# Redesigning an antibody against Glutaredoxin-1

The target is mammalian Glutaredoxin-1: MAQEFVNCKIQPGKVVVFIKPTCPYCRRAQEILSQLPIKQGLLEFVDITATNHTNEIQDYLQQLTGARTVPRVFIGKDCIGGCSDLVSLQQSGELLTRLKQIGALQ

The starting antibody Fv, with heavy (HC) and light (LC) chains each numbered sequentially: VH: EVKLEESGGGLVQPGGSMKLSCVASRFEFEYLRFNWVRQSPEKGLEWVAQIRAEEDGGATHYAESVKGRFTISRDDSKSSVYLQMNNLRAEDTGIYYCTGTLFANWGQGTLVTVSA VL: DIVMTQAAPSVPVTPGESVSISCRSSKSFSGPRALAGFYWFLQRPGQSPQLLIYRLSNRLSGVPDRFSGSGSGTAFTLRISRVEAEDVGVYYCMQALEFPYTFGAGTKLELK

Predicted structure:
Amino acid sequence: MAQEFVNCKIQPGKVVVFIKPTCPYCRRAQEILSQLPIKQGLLEFVDITATNHTNEIQDYLQQLTGARTVPRVFIGKDCIGGCSDLVSLQQSGELLTRLKQIGALQ
Amino acid sequence: EVKLEESGGGLVQPGGSMKLSCVASRFEFEYLRFNWVRQSPEKGLEWVAQIRAEEDGGATHYAESVKGRFTISRDDSKSSVYLQMNNLRAEDTGIYYCTGTLFANWGQGTLVTVSA
Amino acid sequence: DIVMTQAAPSVPVTPGESVSISCRSSKSFSGPRALAGFYWFLQRPGQSPQLLIYRLSNRLSGVPDRFSGSGSGTAFTLRISRVEAEDVGVYYCMQALEFPYTFGAGTKLELK
């Protein structure tokens, strides 16, 4: 159930971020990614509190990525980490490079 | 880009104390985590400590060799990371580097020499 | 602690040759998450370490494309094609999957 929920969201060529609406770091991740020229339909923010299975989803994210915290950021099938990792990729110029590599940029 | 500059190193006797500083230039410091890494001829590169962003409660992690003696801290208003070193030993001698989340930016290092 | 072993302390090369630098971990890593914990650095004489490869195989922007990283399980490799004089220095592998983060002892690339 939680495993299927998470796994069906992660796709090659797509950027997926697992979030909670109350998380300020999730809002920062949304700000960073939403200003980039990502192709329509290739950026999705998944609210893990929208179901009754938030803890199970976070437990599976821990198993899959090594952390249960949000945001959990996937560029294609690769989990790049959380907000700190995303900011670091942005500041180093690596974020656009990674998005281009998966074909997600307009 | 982020620019890191360490300071505060010098000569200290065994058992002494010293505080290192790392100043980051440019934006978004509050979202980033930082590490101290030291280098000596005897041990090579050795990770010492990490401090996470305040969003993670400012969680800290230490190498076993420094636990209880060293304290990493941060002041986001000054874009600075600190390493308070107490009860220093000869084996703490080395060049101390500050580095960021991706390990893409390193300061020039500050030399700490613990010698009688 | 995870021990990172670089068995060769130095590798002599002639400019224009290709070389591989090996790093072995004491723990087997598989899957994209575990492999994303591997990094390669170059330290030139008198300088700080500089990042070359992050998350196993991602070349940092500005690093020449003659550098590449690969590996799985316990064996990891940095490949340098067409070595140039500016590539001289000490190469370190590092794991950042588990605390404490650990480095290899380094492999010095020397011109013959």

All structures and outcomes here come from comparing computed models, not from measurements.

## Trial 1

Suppose HC Glu28Asn + HC Glu55Val were present. Would the antibody bind more poorly?

Result: Yes, it is predicted to bind far more poorly.

In the starting design, our first reference, HC Glu28 forms a salt bridge with target Arg28, while HC Glu55 lies against target Tyr25. Both charges disappear, and the variant cannot be placed reliably on the target. The missing salt bridge may contribute.

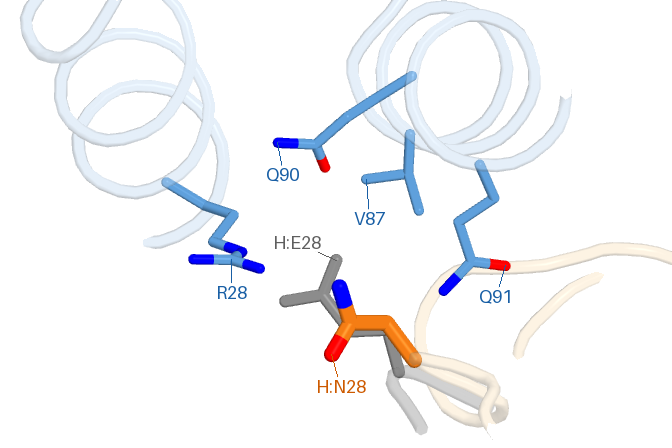
HC Glu28Asn near target Arg28 and Gln91, with the old side chain gray, the new one orange and target residues blue. The close-ups each come from a single predicted structure, whose polar contacts are dashed; the discussion ignores those that don't recur across predictions.

## Trial 2

True or false: HC Leu32Arg + HC Leu102Lys + LC Tyr54Met would boost affinity.

Result: False; predicted affinity falls sharply.

HC Leu32 rests on target Val87 and Ser88, HC Leu102's backbone hydrogen-bonds to that serine, and LC Tyr54 hydrogen-bonds to target Glu94. No convincing complex forms afterwards, perhaps because charges are costly to bury and methionine lacks tyrosine's hydroxyl.

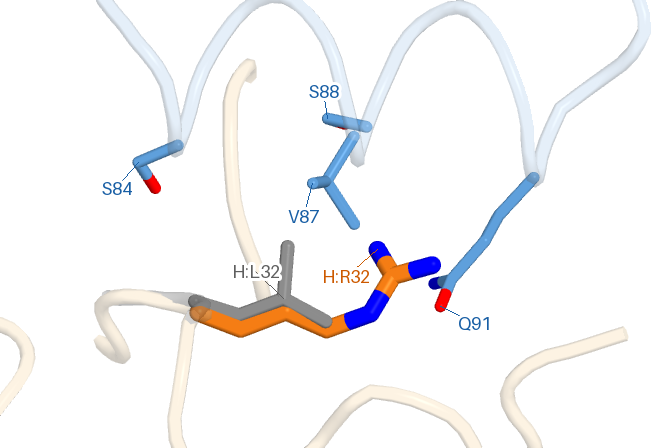
HC Leu32Arg, overlaid on the reference pose, near target Val87 and Ser88.

## Trial 3

Would HC Phe27Gln + HC Leu102Tyr likely compromise the antibody's hold?

Result: Yes, the modelled hold weakens greatly.

HC Gln27 trades packing against target Gln91 for a backbone hydrogen bond, and HC Tyr102 covers target Asp85, Ser88 and Leu89. However, HC Tyr31, Arg33 and Thr101 lose hydrogen bonds to target Ser84, although HC Glu55 gains one. The bulkier ring may displace neighboring loops.

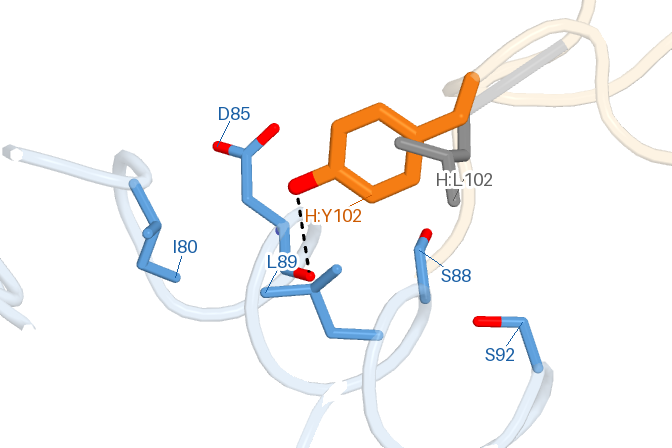
HC Leu102Tyr beside target Asp85, Ser88 and Leu89.

## Trial 4

If the antibody carried LC Arg33Tyr + LC Tyr54His, would binding get stronger?

Result: No, it is expected to weaken severely.

LC Arg33 lies along target Thr65 and Gly66, while LC Tyr54 meets target Leu89 and Glu94. Histidine may be too short to replace that tyrosine, but without a dependable pose, either substitution could be responsible.

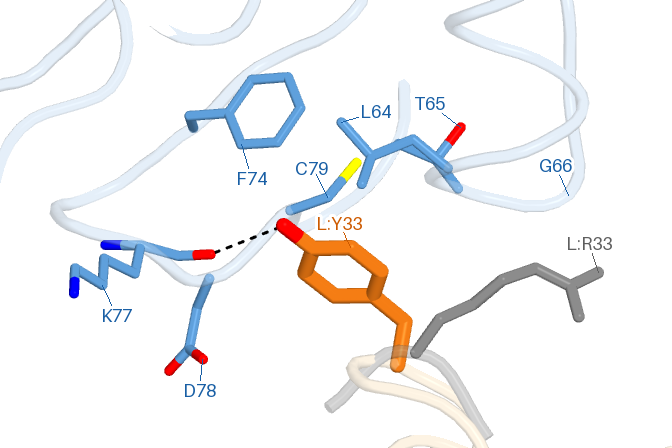
LC Arg33Tyr near target Thr65 and Gly66.

## Trial 5

Suppose HC Tyr31Asn + LC Arg33Thr were present. Would this be a poorer binder?

Result: Yes, a much poorer one in the prediction.

HC Tyr31 spans target Tyr25, Arg28, Cys83 and Val87. Small, polar asparagine probably cannot cover this largely nonpolar patch, and LC Thr33 may fall short of target Thr65. The variant's placement is uncertain.

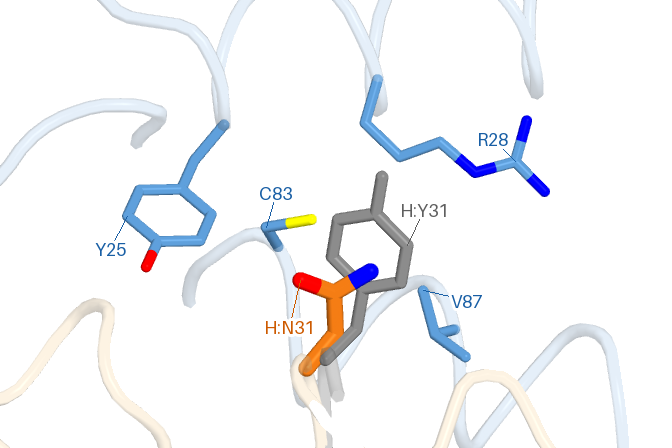
HC Tyr31Asn among target Tyr25, Arg28, Cys83 and Val87.

## Trial 6

True or false: HC Tyr31Ser + HC Leu32Val + LC Tyr54Val would raise affinity.

Result: False; computed affinity drops steeply.

Every side chain shrinks, plausibly stripping packing from target Val87, Ser88 and Leu89, and valine cannot reproduce tyrosine's hydrogen bond to target Glu94. No clear binding arrangement emerges.

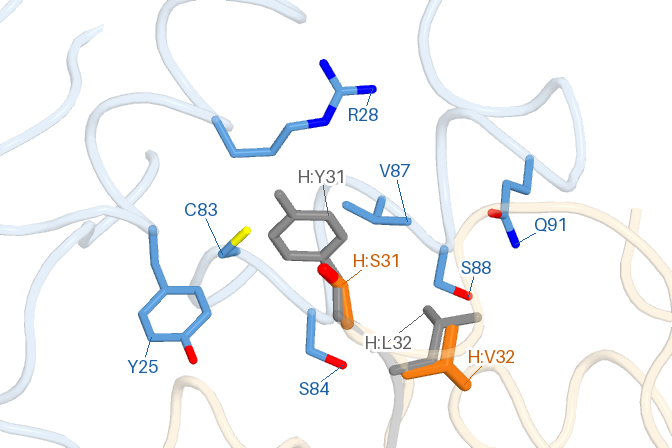
HC Tyr31Ser + HC Leu32Val, overlaid on the reference pose, near target Tyr25, Val87 and Ser88.

## Trial 7

Would HC Tyr31Pro + HC Glu55Arg + LC Arg55Glu likely loosen the hold?

Result: Yes, the predicted loss is large.

LC Arg55 forms a salt bridge with target Asp78, which would probably repel glutamate. Both HC substitutions alter residues touching target Tyr25, and proline also constrains the backbone. With no trustworthy pose, these remain possible causes.

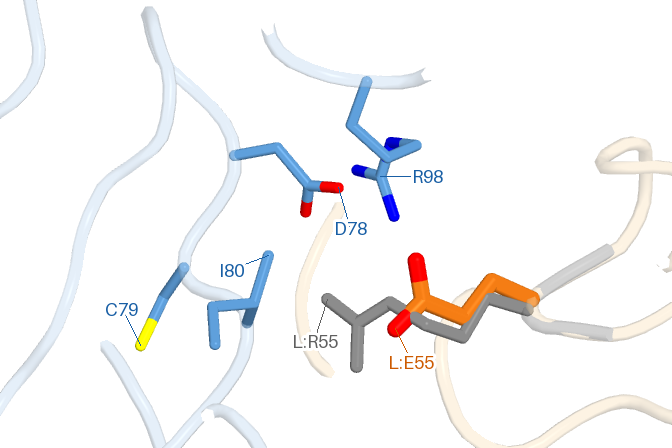
LC Arg55Glu, overlaid on the reference pose, near target Asp78 and Arg98.

## Trial 8

If the antibody carried HC Glu55Pro + LC Arg33Asn, would binding strengthen?

Result: No, predicted binding stays about the same.

HC Pro55 still touches target Tyr25 but loses the backbone hydrogen bond. LC Asn33 exchanges packing against target Thr65 and Gly66 for a hydrogen bond to target Cys79's backbone. Gains and losses may cancel, and the starting design remains the reference.

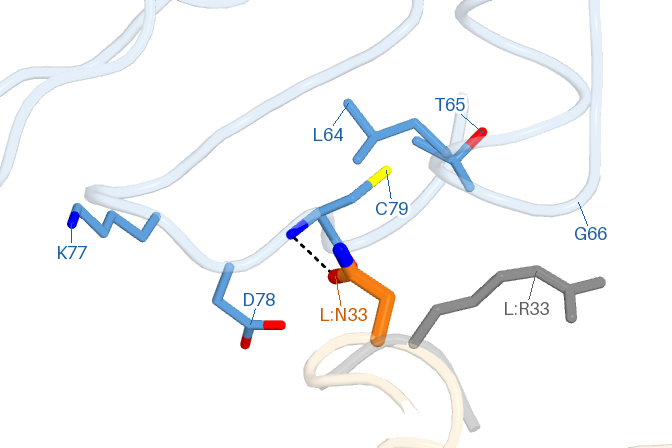
LC Arg33Asn near target Thr65, Gly66 and Cys79.

## Trial 9

Suppose LC Phe38Val + LC Asn58Tyr were present. Would the binder become poorer?

Result: No, it is predicted to become better.

LC Tyr58 keeps contact with target Arg98 and adds a hydrogen bond to target Asp78, plausibly through its longer reach. LC Tyr54 gains a hydrogen bond to target Arg98, whose unfavorable closeness to LC Arg55 ends. LC position 38 makes no lasting contact before or after, but could act indirectly. Both substitutions enter the reference.

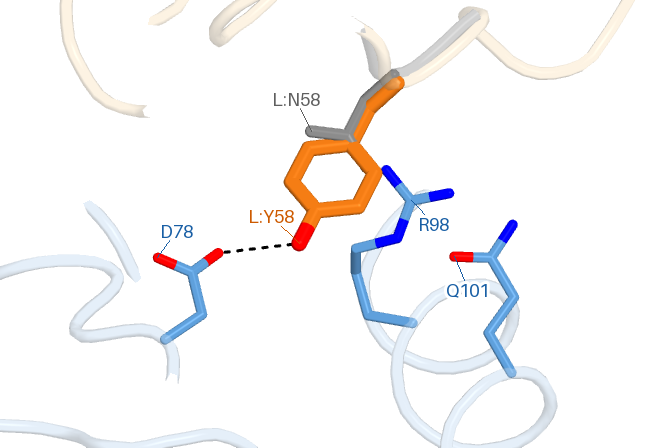
LC Asn58Tyr beside target Asp78 and Arg98.

## Trial 10

True or false: HC Thr101Tyr + LC Arg55Lys would improve affinity.

Result: False; modelled affinity goes down.

HC Tyr101 swaps contact with target Ser88 for packing and hydrogen bonding with target Asp85. LC Lys55 loses arginine's bonds to target Asp78 and Cys79 and sits near the target's positive Arg98. Charge alone apparently cannot replace arginine's branched hydrogen-bonding tip.

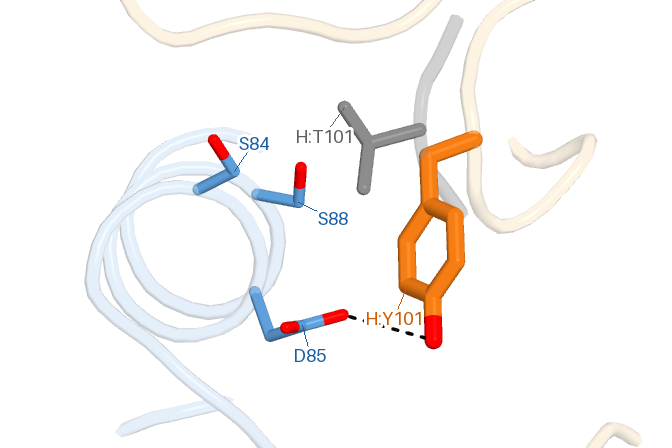
HC Thr101Tyr near target Ser84, Asp85 and Ser88.

## Trial 11

Would HC Tyr31Val + HC Thr101Phe likely compromise the hold?

Result: Yes, severely, according to the prediction.

Valine is nonpolar but may be too short for the target's Tyr25 and Val87 patch, while phenylalanine may crowd the spot where threonine meets target Ser88. The complex is too uncertain to tell.

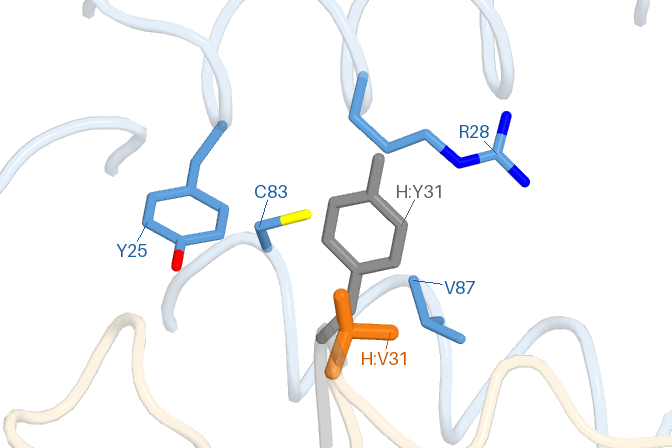
HC Tyr31Val near target Tyr25 and Val87.

## Trial 12

If the antibody carried HC Leu102Ser + LC Arg59Asp, would it bind more strongly?

Result: No, computed binding is far weaker.

HC Leu102 and LC Arg59 only graze the target in the reference, yet the variant finds no reliable placement. Direct contacts do not explain so large a loss.

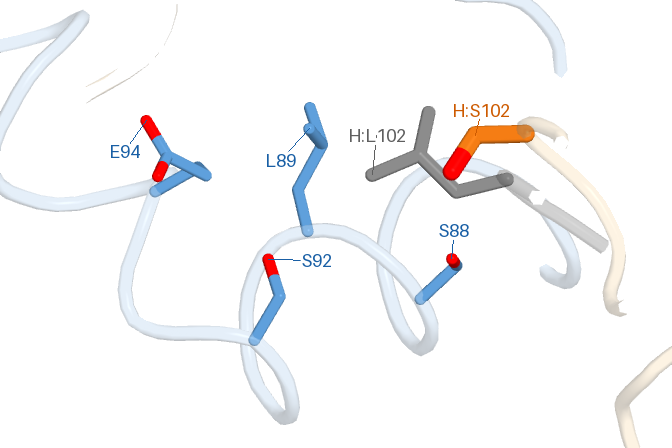
HC Leu102Ser near target Ser88, Leu89 and Glu94.

## Trial 13

Suppose LC Gly31Asn + LC Arg33Tyr were present. Would binding suffer?

Result: No, it is expected to improve.

LC Tyr33 covers target Thr65 and Gly66 as arginine did, while LC position 31 still lacks a consistent contact. Elsewhere, HC Thr101 settles against target Ser84, and LC Tyr58 against target Asp78. Both substitutions join the reference. Since LC Tyr33 is accepted here, LC Tyr54His becomes the likelier culprit in trial 4, though the backgrounds differ.

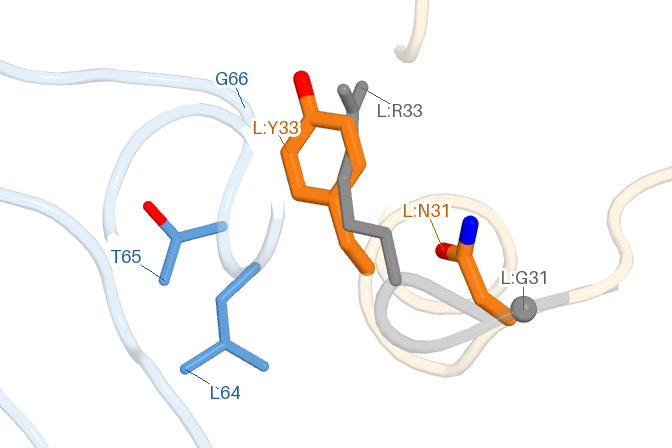
LC Gly31Asn + LC Arg33Tyr with target Leu64, Thr65 and Gly66.

## Trial 14

True or false: HC Tyr31Asp + HC Leu102Ile + LC Tyr33Val would boost affinity.

Result: False; predicted affinity plunges.

Aspartate brings charge to the nonpolar patch around target Val87, isoleucine reshapes a side chain touching target Leu89, and valine removes the ring over target Thr65. Any could explain why no credible pose remains.

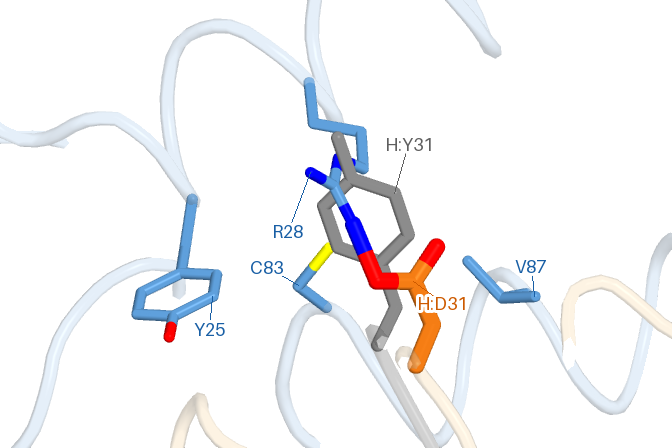
HC Tyr31Asp near target Tyr25, Cys83 and Val87.

## Trial 15

Would HC Glu28Arg + HC Tyr31Glu + LC Leu60His likely undermine the hold?

Result: Yes, the modelled hold is far weaker.

HC Arg28 would face target Arg28, probably turning attraction into repulsion. The other substitutions put more polar groups where HC Tyr31 meets target Val87 and LC Leu60 meets target Glu94. The new contacts cannot be established.

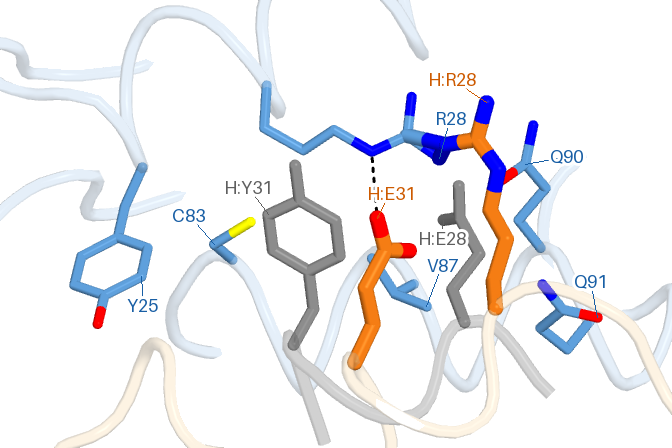
HC Glu28Arg + HC Tyr31Glu near target Tyr25, Arg28 and Gln91.

## Trial 16

If the antibody carried HC Tyr31Leu + HC Arg52Gly + LC Pro32Arg, would binding get stronger?

Result: Yes, it is predicted to strengthen.

HC Leu31 gives up target Arg28 and Cys83 but keeps target Tyr25, Val87 and the backbone hydrogen bond to Ser84. Leucine may offer nonpolar reach that earlier replacements lacked. LC Arg32, where proline had no stable contact, lies against target Lys77 and forms a salt bridge with target Asp78. HC position 52 has no persistent contact either way. All three enter the reference, their individual contributions unresolved.

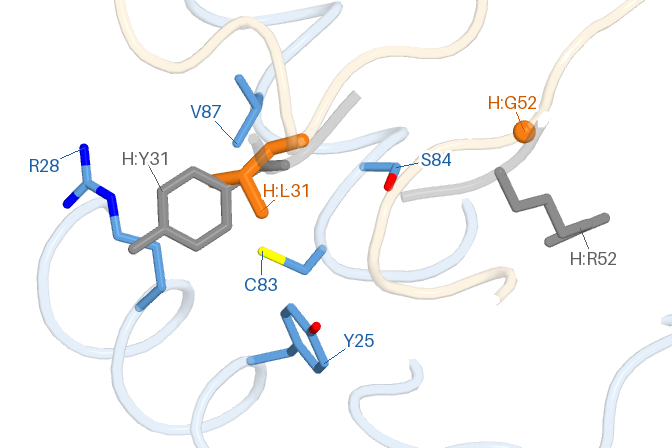
HC Tyr31Leu + HC Arg52Gly with target Tyr25, Ser84 and Val87.

## Trial 17

Suppose LC Arg55Asp + LC Leu60Val + LC Ser61Gly were present. Would this be a poorer binder?

Result: Yes, a poorer one as modelled.

LC Asp55 loses target Cys79 and Ile80, LC Val60 scarcely reaches target Glu94, and LC Gly61 forfeits serine's side-chain hydrogen bonds to target Glu94 and Thr97. LC Arg32's salt bridge also breaks, and new packing elsewhere apparently cannot compensate.

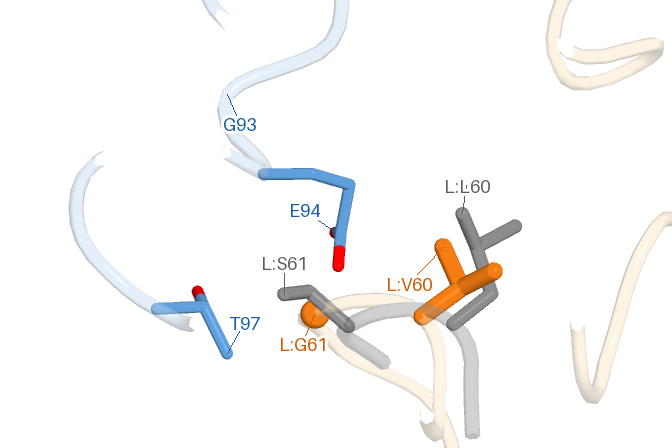
LC Leu60Val + LC Ser61Gly near target Glu94 and Thr97.

## What this target wants

The best design comes from trial 16 and carries HC Tyr31Leu + Arg52Gly and LC Gly31Asn + Pro32Arg + Arg33Tyr + Phe38Val + Asn58Tyr. Its interface is confidently modelled, and its predicted binding is far better than the starting design's.

Final sequence: VH: EVKLEESGGGLVQPGGSMKLSCVASRFEFELLRFNWVRQSPEKGLEWVAQIGAEEDGGATHYAESVKGRFTISRDDSKSSVYLQMNNLRAEDTGIYYCTGTLFANWGQGTLVTVSA VL: DIVMTQAAPSVPVTPGESVSISCRSSKSFSNRYALAGVYWFLQRPGQSPQLLIYRLSYRLSGVPDRFSGSGSGTAFTLRISRVEAEDVGVYYCMQALEFPYTFGAGTKLELK

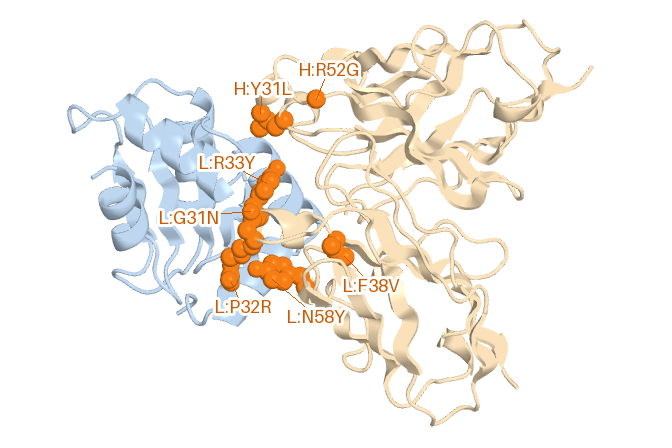
The final complex, with the target pale blue, the antibody pale orange and changed side chains as orange spheres.

On the HC, the predictions favor sizeable hydrophobic side chains over target Tyr25 and Val87: leucine or tyrosine at position 31, and leucine at 32. Complementary charges flank them, HC Glu28 pairing with target Arg28 and HC Arg33 with target Asp85.

On the LC, they favor Arg32, Arg55 and Tyr58 along the target's Lys77 to Ile80 stretch. LC Tyr54, Leu60 and Ser61 supply packing and hydrogen bonds around target Glu94, while LC position 33 accepts more variety.

Because substitutions always came in groups, the warnings are inferences. The predictions disfavor short or charged residues at HC 31, aromatic rings at HC 101, reversed charges at salt bridges, and replacing HC Leu102, LC Tyr54 or LC Arg55.